Side-chain swaps in a nanobody against a cupin protein

The target is a cupin type-2 domain-containing protein from Actinomycetota.

Target sequence: MDNVPSPFRSWNGVEAWQFVDGVRLHAIGGEQILLCRVTYEPGKQVPDHDHEHTEQVMAIVDGEVTVTVEGETRDVKAGDVIVINRGVRHSLFSKNGVTFFEALAPVPLDHVPDRDRDLVVGPDGGSHHVER

Starting nanobody, numbered sequentially along the chain: AVQLQASGGGFVQPGGSLRLSCAASGFTSSRYNIGWFRQAPGKEREFVSAISIFFGGRYYADSVKGRFTISRDNSKNTVYLQMNSLRAEDTATYYCAATESGFFPFWEDFDYWGQGTQVTVSS

Predicted starting complex, target first:
């Protein structure tokens, strides 16, 4: 009853974070999972990297992206899913642009759980909680 | 104000290991990316490795992949660069730097720079 935010959320009003030039994300977090909507402009990439403590599951919604995971490269498109476990190296390149959802668990290290607010990533790259 | 202090450099034989530390202070949040760069005499400064503090993404230059590992102490604002299988060409002054913009600062100028620490790899 008291201060429990609605489970029904919207991307409307969530500020974008520009990850790098031409790669934007909007993020809404729960207690243990961060969900990001990620958009690449045509020709953009994220170079090879891994995450020590966080696993990722990506679902492609629109467009196409070339994904390399541990040296294996595939072109993936809307409806495809990619699982990237902790410590697994990967890179992404989108010739024509892509939108995907990406779930990350656990929520990144500087997340402080707050049941009454959404975790968002602001335009300055900082995370904070906002009222719903 | 953000301050960065690099340490842990030294002299080592080829094939040896060193661990560099970058102690950060003056941060009001954990929203910075921390990177390691190096510069050998007569050469341009080059990217070595970076870690996205928010997402934990770890990035490496091709020349150090498989030999260097970047990590962070969860309880401290300290980033480490573990350098294994060192080679003569790794000899350089190593700098840690931070950026407040973006999560992937490989090709962007970093906003804050620490003093360098010398790594010398010689037989």
């Amino acid at each position: 009853m008291d201060n429990v935010p609605s489970p029904f959320r919207s991307w409307n009003g969530v500020e974008a974070w520009q990850f790098v030039d031409g790669v934007r994300l909007h993020a809404i977090g729960g207690e243990q999972i961060l969900l990001c909507r990620v958009t690449y402009e045509p020709g953009k990439q994220v170079p090879d990297h891994d995450h020590e403590h966080t696993e990722q599951v990506m679902a492609i919604v629109d467009g196409e992206v070339t994904v390399t995971v541990e040296g294996e490269t595939r072109d993936v498109k809307a409806g495809d899913v990619i699982v990237i476990n902790r410590g697994v190296r990967h890179s992404l390149f989108s010739k024509n642009g892509v939108t995907f959802f990406e779930a990350l668990a656990p929520v990144p290290l500087d997340h402080v759980p707050d049941r009454d607010r959404d975790l968002v990533v602001g335009p300055d790259g900082g995370s904070h909680h906002v009222e719903r | 104000a953000v301050q960065l202090q690099a340490s842990g450099g030294g002299f080592v034989q080829p094939g040896g290991s060193l661990r560099l530390s970058c102690a950060a202070s003056g941060f009001t949040s954990s929203r910075y990316n921390i990177g390691w760069f190096r510069q050998a005499p007569g050469k341009e400064r080059e990217f070595v490795s970076a870690i996205s503090i928010f997402f934990g993404g770890r990035y490496y230059a091709d020349s150090v992949k498989g030999r260097f590992t970047i990590s962070r102490d969860n309880s401290k604002n300290t980033v480490y660069l573990q350098m294994n299988s060192l080679r003569a060409e790794d000899t350089a002054t190593y700098y840690c730097a931070a950026t407040e913009s973006g999560f992937f600062p490989f090709w962007e100028d970093f906003d804050y720079w620490g003093q360098g620490t010398q790594v010398t790899v010689s037989s």

All structures here are computer models, and every effect on binding is predicted from them rather than measured.

Round 1. What does F54T+R58G+F106W do to the starting design?

Result: Predicted affinity is lower, so the start remains the incumbent, the best design so far. In its CDR2 loop, binder F54 lies against target L34, P108, D110 and V121, while binder R58 forms salt bridges with target D50 and E52. In CDR3, F106 touches target P47. The variant cannot be placed reliably, plausibly because it gives up both nonpolar bulk and a well-paired charge.

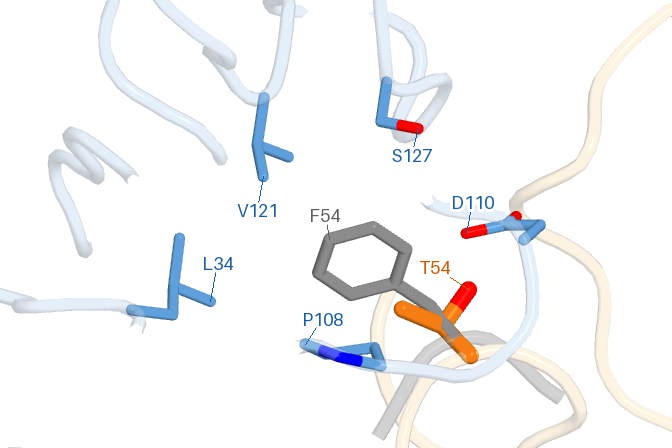
F54T overlaid on the earlier pose near target L34, P108, D110 and V121, with the old side chain gray, the new one orange and target residues blue. Throughout, dashed lines are the polar contacts of just the one model drawn; a bond that most other predictions lack is treated as absent in the text.

Round 2. How does R58H+W107V compare with the incumbent?

Result: It ranks worse. Histidine is shorter than arginine and mostly neutral, so it is probably a poor partner for the acidic target residues D50 and E52. Binder W107, in CDR3, only grazes target Q45 before the swap. That makes position 58 the likelier cause, though the variant has no dependable pose to inspect.

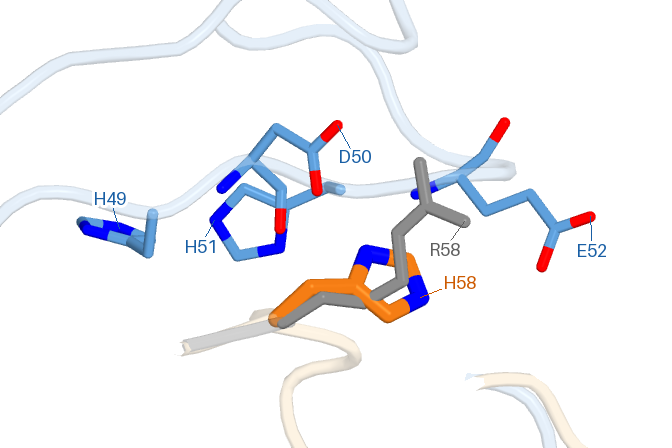
R58H overlaid on the earlier pose, beside target H49, D50, H51 and E52.

Round 3. What follows from R31Y+E100A?

Result: The modelled interface deteriorates. Binder R31, in CDR1, makes a salt bridge with target D110, lies along target G125 to S127 and hydrogen-bonds to that serine. Binder E100, in CDR3, merely brushes target D124. The new contacts are uncertain, but tyrosine cannot supply the charge for a salt bridge, which may account for the decline.

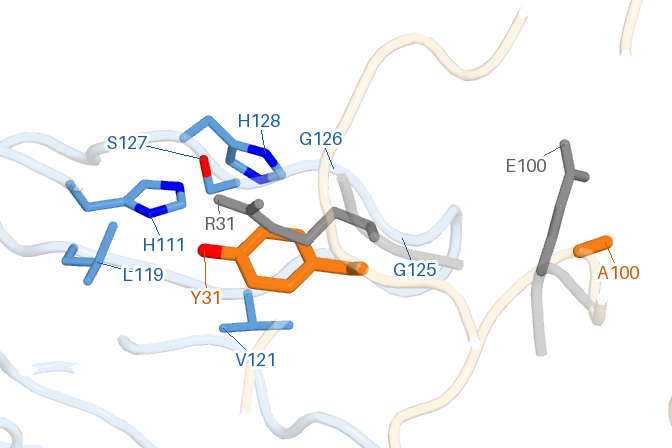
R31Y+E100A with target H111, L119, V121 and G125 to H128.

Round 4. Where does G56R+R58K+W107I rank?

Result: Worse than the incumbent. Binder G56 sits at the edge of target D50, H51 and E52, where arginine might crowd the loop or restrict its backbone. Lysine keeps the charge at binder position 58 but lacks arginine's broad hydrogen-bonding tip. No trustworthy pose emerges, suggesting that positive charge near this acidic patch is not enough by itself.

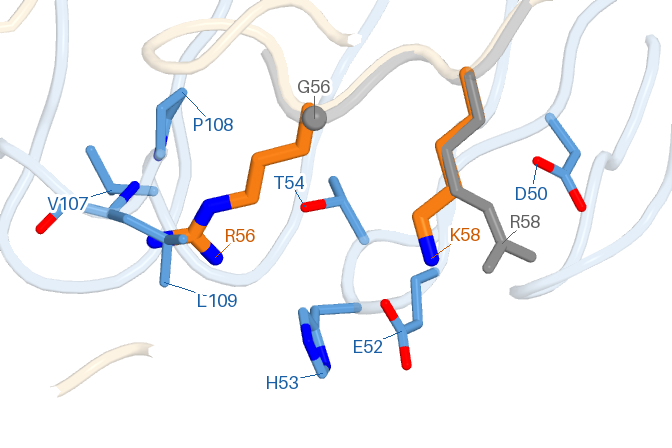
G56R+R58K overlaid on the earlier pose, near target D50, E52, H53 and T54.

Round 5. What happens with R58H+E100Y+G102S?

Result: The variant has lower predicted affinity. Histidine again replaces the arginine that pairs with target D50 and E52. The CDR3 swaps alter light contacts, those of binder E100 with target D124 and binder G102 with target W17 to F19. With the new binding arrangement unresolved, R58H is a recurring suspect but not an isolated cause.

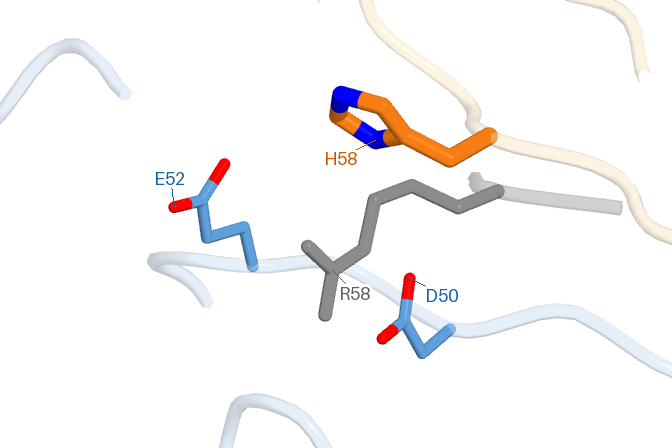
R58H beside target D50 and E52.

Round 6. How does the interface respond to G57S+F104P?

Result: In the model, it deteriorates. Binder G57 uses its backbone to hydrogen-bond with target H51, and binder F104 rests on the hydrophobic target residues F19, V20 and V46. Serine reduces backbone freedom, while proline removes an aromatic ring and constrains CDR3. Either could explain why the variant finds no convincing placement.

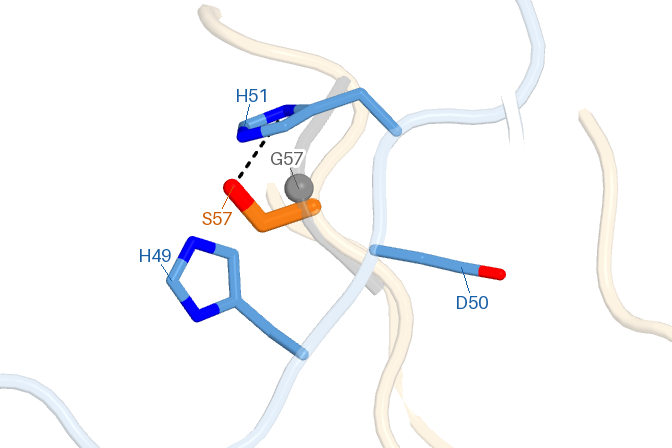
G57S beside target H49, D50 and H51.

Round 7. What is the effect of F54L+Y59S?

Result: This pair ranks worse, and the start is still the incumbent. Leucine keeps binder position 54 hydrophobic, whereas serine strips away the ring that binder Y59, in CDR2, lays against target H49. Losing that ring is a plausible cost, but the pose is uncertain and the two swaps are not separated.

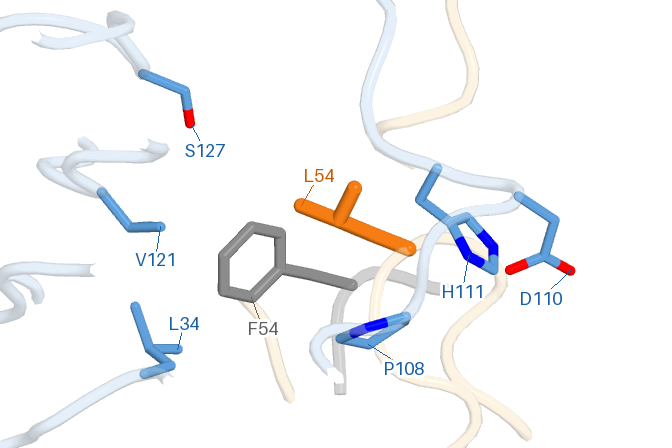
F54L among target L34, P108, D110, H111, V121 and S127.

Round 8. What comes of S52T+W107F?

Result: Predicted affinity is much higher, and both swaps pass into a new incumbent. Binder position 52, in CDR2, has no consistent target contact before or after, and position 107 loses its faint touch on target Q45. Their own contacts therefore do not explain the gain.

The pose shifts, however. Binder I53 now meets target G125, binder F54 gains target L25 and L104 while leaving P108, and binder F55 leaves target F19 and L25. The added methyl group and the smaller ring may act indirectly, by changing how the loops sit.

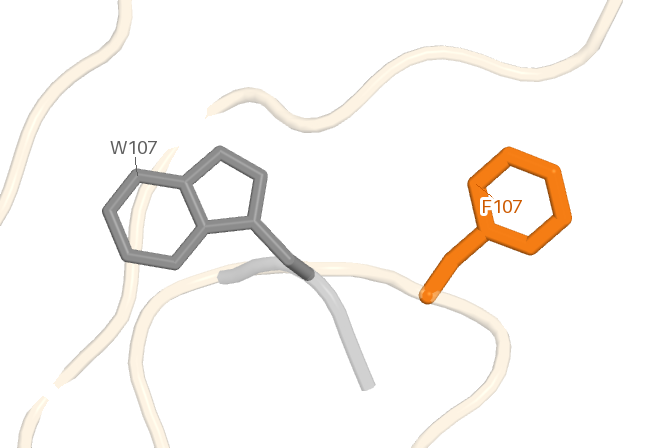
W107F with the old binder overlaid on the new pose and no target residue near enough to draw.

Round 9. How does F55Y+Y59N+F103Y fare against this incumbent?

Result: It ranks far worse. Binder F55 nestles among target L34, H51, T54, L104, V107 and P108, a largely nonpolar setting that may not accommodate a hydroxyl. Y59N removes the ring resting on target P47 and H49, while F103Y alters a glancing CDR3 contact with target F19 and V20. The variant cannot be positioned with confidence, so these explanations are tentative.

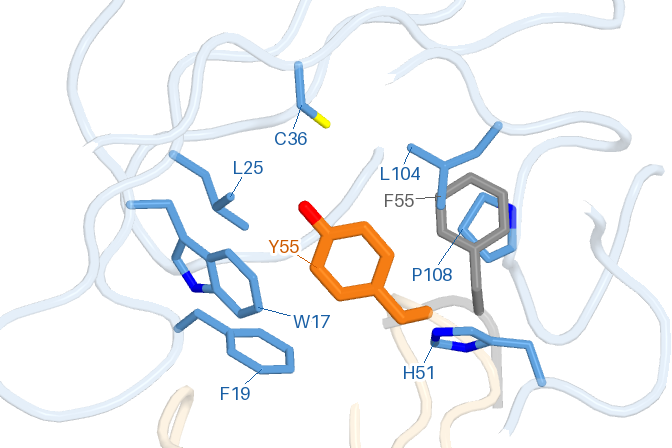
F55Y with target W17, F19, L25, C36, H51, L104 and P108.

Round 10. What does F54L+F106L+E108G change?

Result: The modelled interface improves greatly, and all three swaps join the incumbent. Binder L54 keeps the phenylalanine's contacts with target W17 and V121, gives up L25, L34 and L104, and picks up P108. Binder F106 has no persistent contact going into this round, but L106 settles against target V20 and P47. Binder position 108, in CDR3, has no stable contact either way.

Elsewhere, binder T52, I53 and Y59 gain contacts with target F19, W17 and V46, respectively. The leucines may fit these nonpolar surfaces better than flat rings do, though no single swap can be credited. F54L also appears in the losing round 7, so its companions or the surrounding design seem to matter.

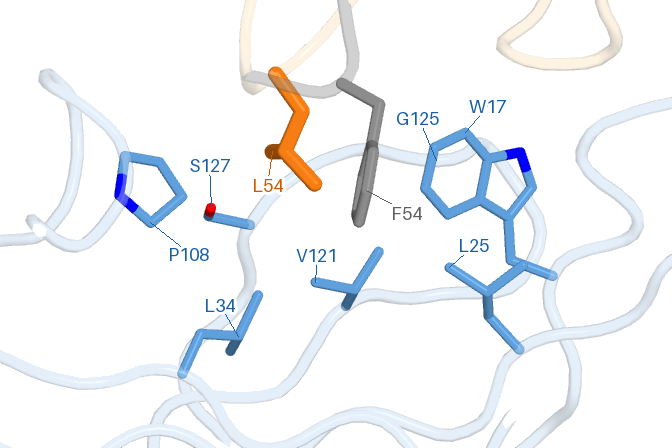
F54L with target W17, L25, L34, P108 and V121.

Round 11. Which way does R31K+I53S+Y59L move the prediction?

Result: Predicted affinity is much lower. Binder K31 fails to keep the salt bridge with target D110 despite its charge. Binder S53 loses the isoleucine's contacts with target W17 and G125, and binder L59 retains target P47 but not V46 or H49. A backbone hydrogen bond gained between binder G57 and target H51 apparently cannot offset this loss of reach and surface.

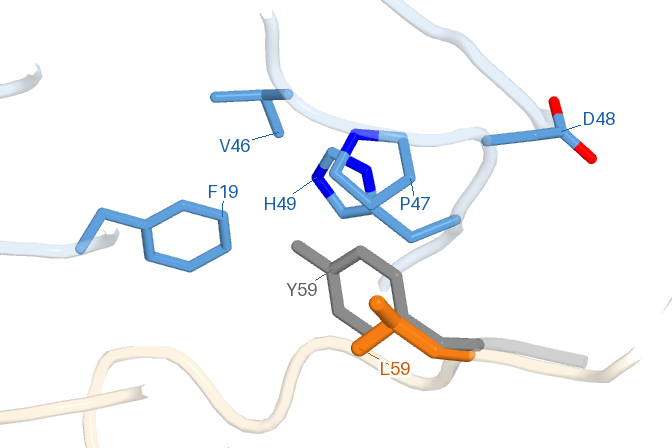
Y59L beside target F19, V46, P47, D48 and H49.

Round 12. Where does G57S+S101P leave the design?

Result: The variant ranks far worse, which its contacts do not explain. Where glycine only skims the surface, binder S57 touches target H49 and hydrogen-bonds to target H51. Binder Y60 gains target R89, and binder position 101 still just brushes target D124. Backbone strain from losing glycine or adding proline is one possible cost.

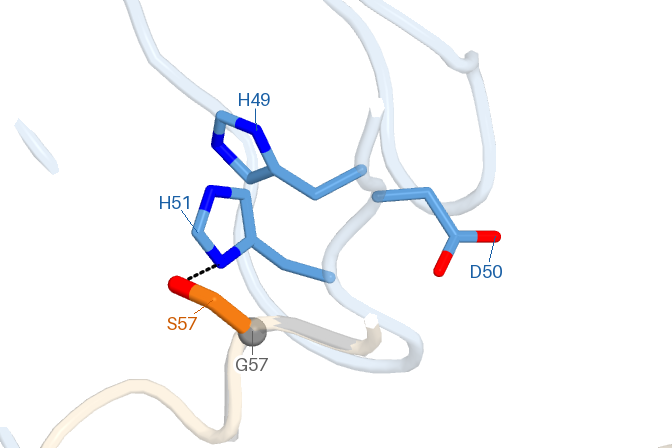
G57S next to target H49, D50 and H51.

Round 13. What does F104P+L106P do in CDR3?

Result: The modelled interface deteriorates sharply. Binder P104 still touches target F19 and V20, but the backbone-to-backbone hydrogen bond with F19 disappears, consistent with proline having no amide hydrogen. Binder P106 loses target V20 and scarcely reaches P47. Binder F107 moves onto those residues, yet binder T52 and I53 lose target F19 and W17, suggesting that the disturbance spreads to CDR2.

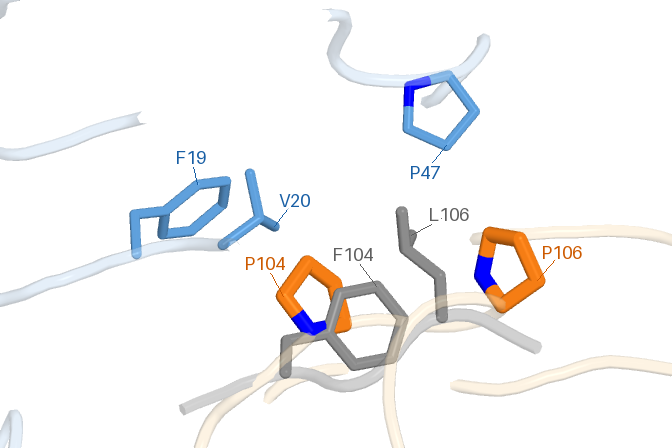
F104P+L106P with target F19, V20 and P47.

Round 14. How does F55Y+R58A+S101D perform?

Result: Its predicted affinity is far lower. Alanine cannot make the salt bridges from binder R58 to target D50 and E52. Tyrosine again adds a hydroxyl to the ring facing target L34, L104 and P108, and binder D101 could put a like charge near target D124. Each may contribute, and there is no reliable pose to distinguish among them.

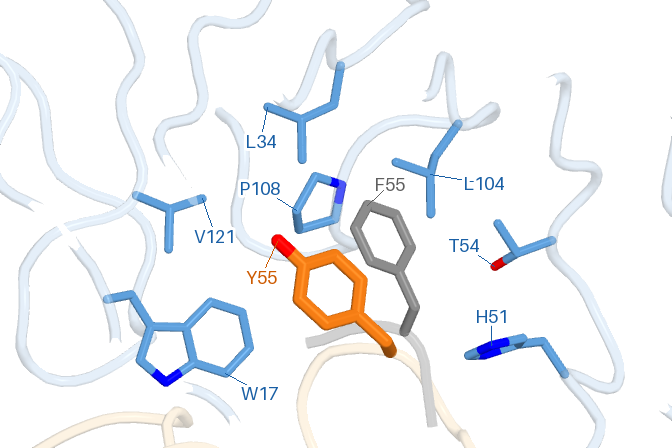
F55Y overlaid on the earlier pose, among target L34, H51, T54, L104 and P108.

Round 15. What is the outcome of I53W+F107L+D109N?

Result: The design ranks far worse. Binder W53 contacts target D110, G126 and S127 in place of W17 and G125. Binder L107 gains target V20, while binder position 109 still has no lasting contact. Meanwhile, binder T52, Y59 and F103 lose target F19, V46 and Q18, respectively. The new contacts seem a poor trade for the established fit.

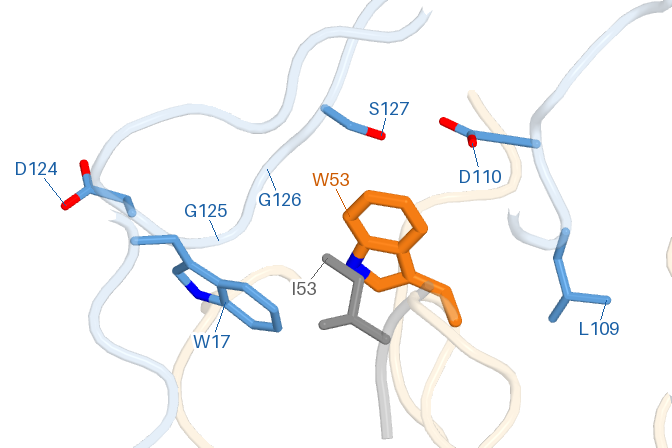
I53W near target W17, D110, G125, G126 and S127.

Round 16. What happens when the swaps are I53W+F104P+L106P?

Result: There is a large deterioration in the modelled interface. The pose shifts, and binder W53 keeps target W17 but not G125. Neither proline holds a steady contact, so these positions lose their grip on target F19, V20 and P47, backbone hydrogen bond included. The same prolines fare badly in round 13, so the tryptophan need not be the cause.

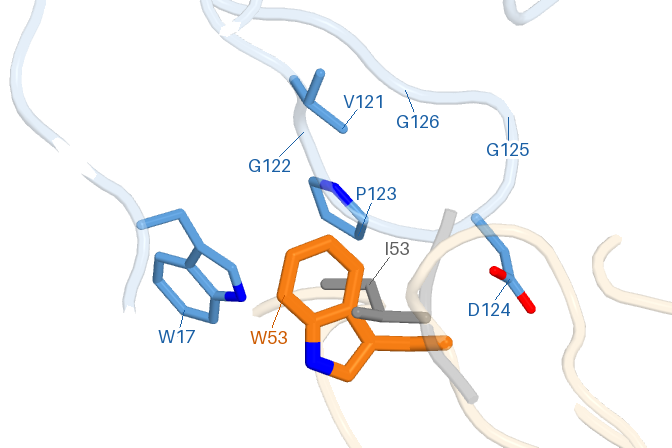
I53W with target W17 and V121 to G126.

Round 17. How does I53W+G102P+F104P compare?

Result: Predicted affinity is far lower. In the incumbent, binder I53 lies on target W17 and G125, the backbone of binder G102 hydrogen-bonds to target W17 and D124, and that of binder F104 pairs with target F19. The variant has no credible pose. The prolines probably disrupt this backbone pairing, and the tryptophan's bulk may add to the trouble.

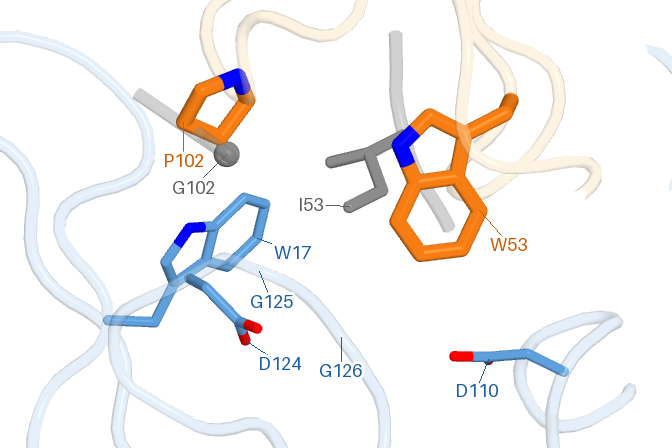
I53W+G102P near target W17, D110, D124, G125 and G126.

The best design overall is the incumbent from round 10. It carries S52T+F54L+F106L+W107F+E108G, ranks far better than the start and has a confidently predicted interface.

Final sequence: AVQLQASGGGFVQPGGSLRLSCAASGFTSSRYNIGWFRQAPGKEREFVSAITILFGGRYYADSVKGRFTISRDNSKNTVYLQMNSLRAEDTATYYCAATESGFFPLFGDFDYWGQGTQVTVSS

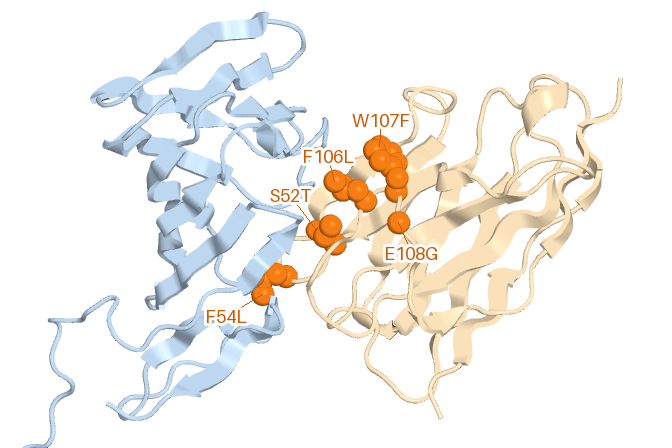
The whole final complex, with the target pale blue, the binder pale orange and side chains that differ from the start as orange spheres.

Against this target, the predictions favor well-fitted hydrophobic side chains in CDR2 and CDR3. In CDR2, that means T52 on target F19, I53 and L54 around target W17, F55 against target L34, L104 and P108, and an aromatic Y59 across target V46, P47 and H49. In CDR3, F103, F104 and L106 gather around target V20, while the backbones of binder G102 and F104 hydrogen-bond to target W17, D124 and F19. Binder F107 and G108 accompany the gains without steady contacts of their own.

The predictions also favor matched charges: binder R31 with target D110, and binder R58 with target D50 and E52. The framework's K65 pairs with target D48, although it also lies near the like-charged target R89 and is never varied.

Because the swaps come in groups, the cautions for individual positions are inferences. The predictions favor binders that avoid replacing either arginine, even with lysine, adding a hydroxyl at 55, removing the ring at 59, greatly changing the size of residue 53, replacing the glycines at 56 and 57, or putting proline into the target-facing stretch of CDR3.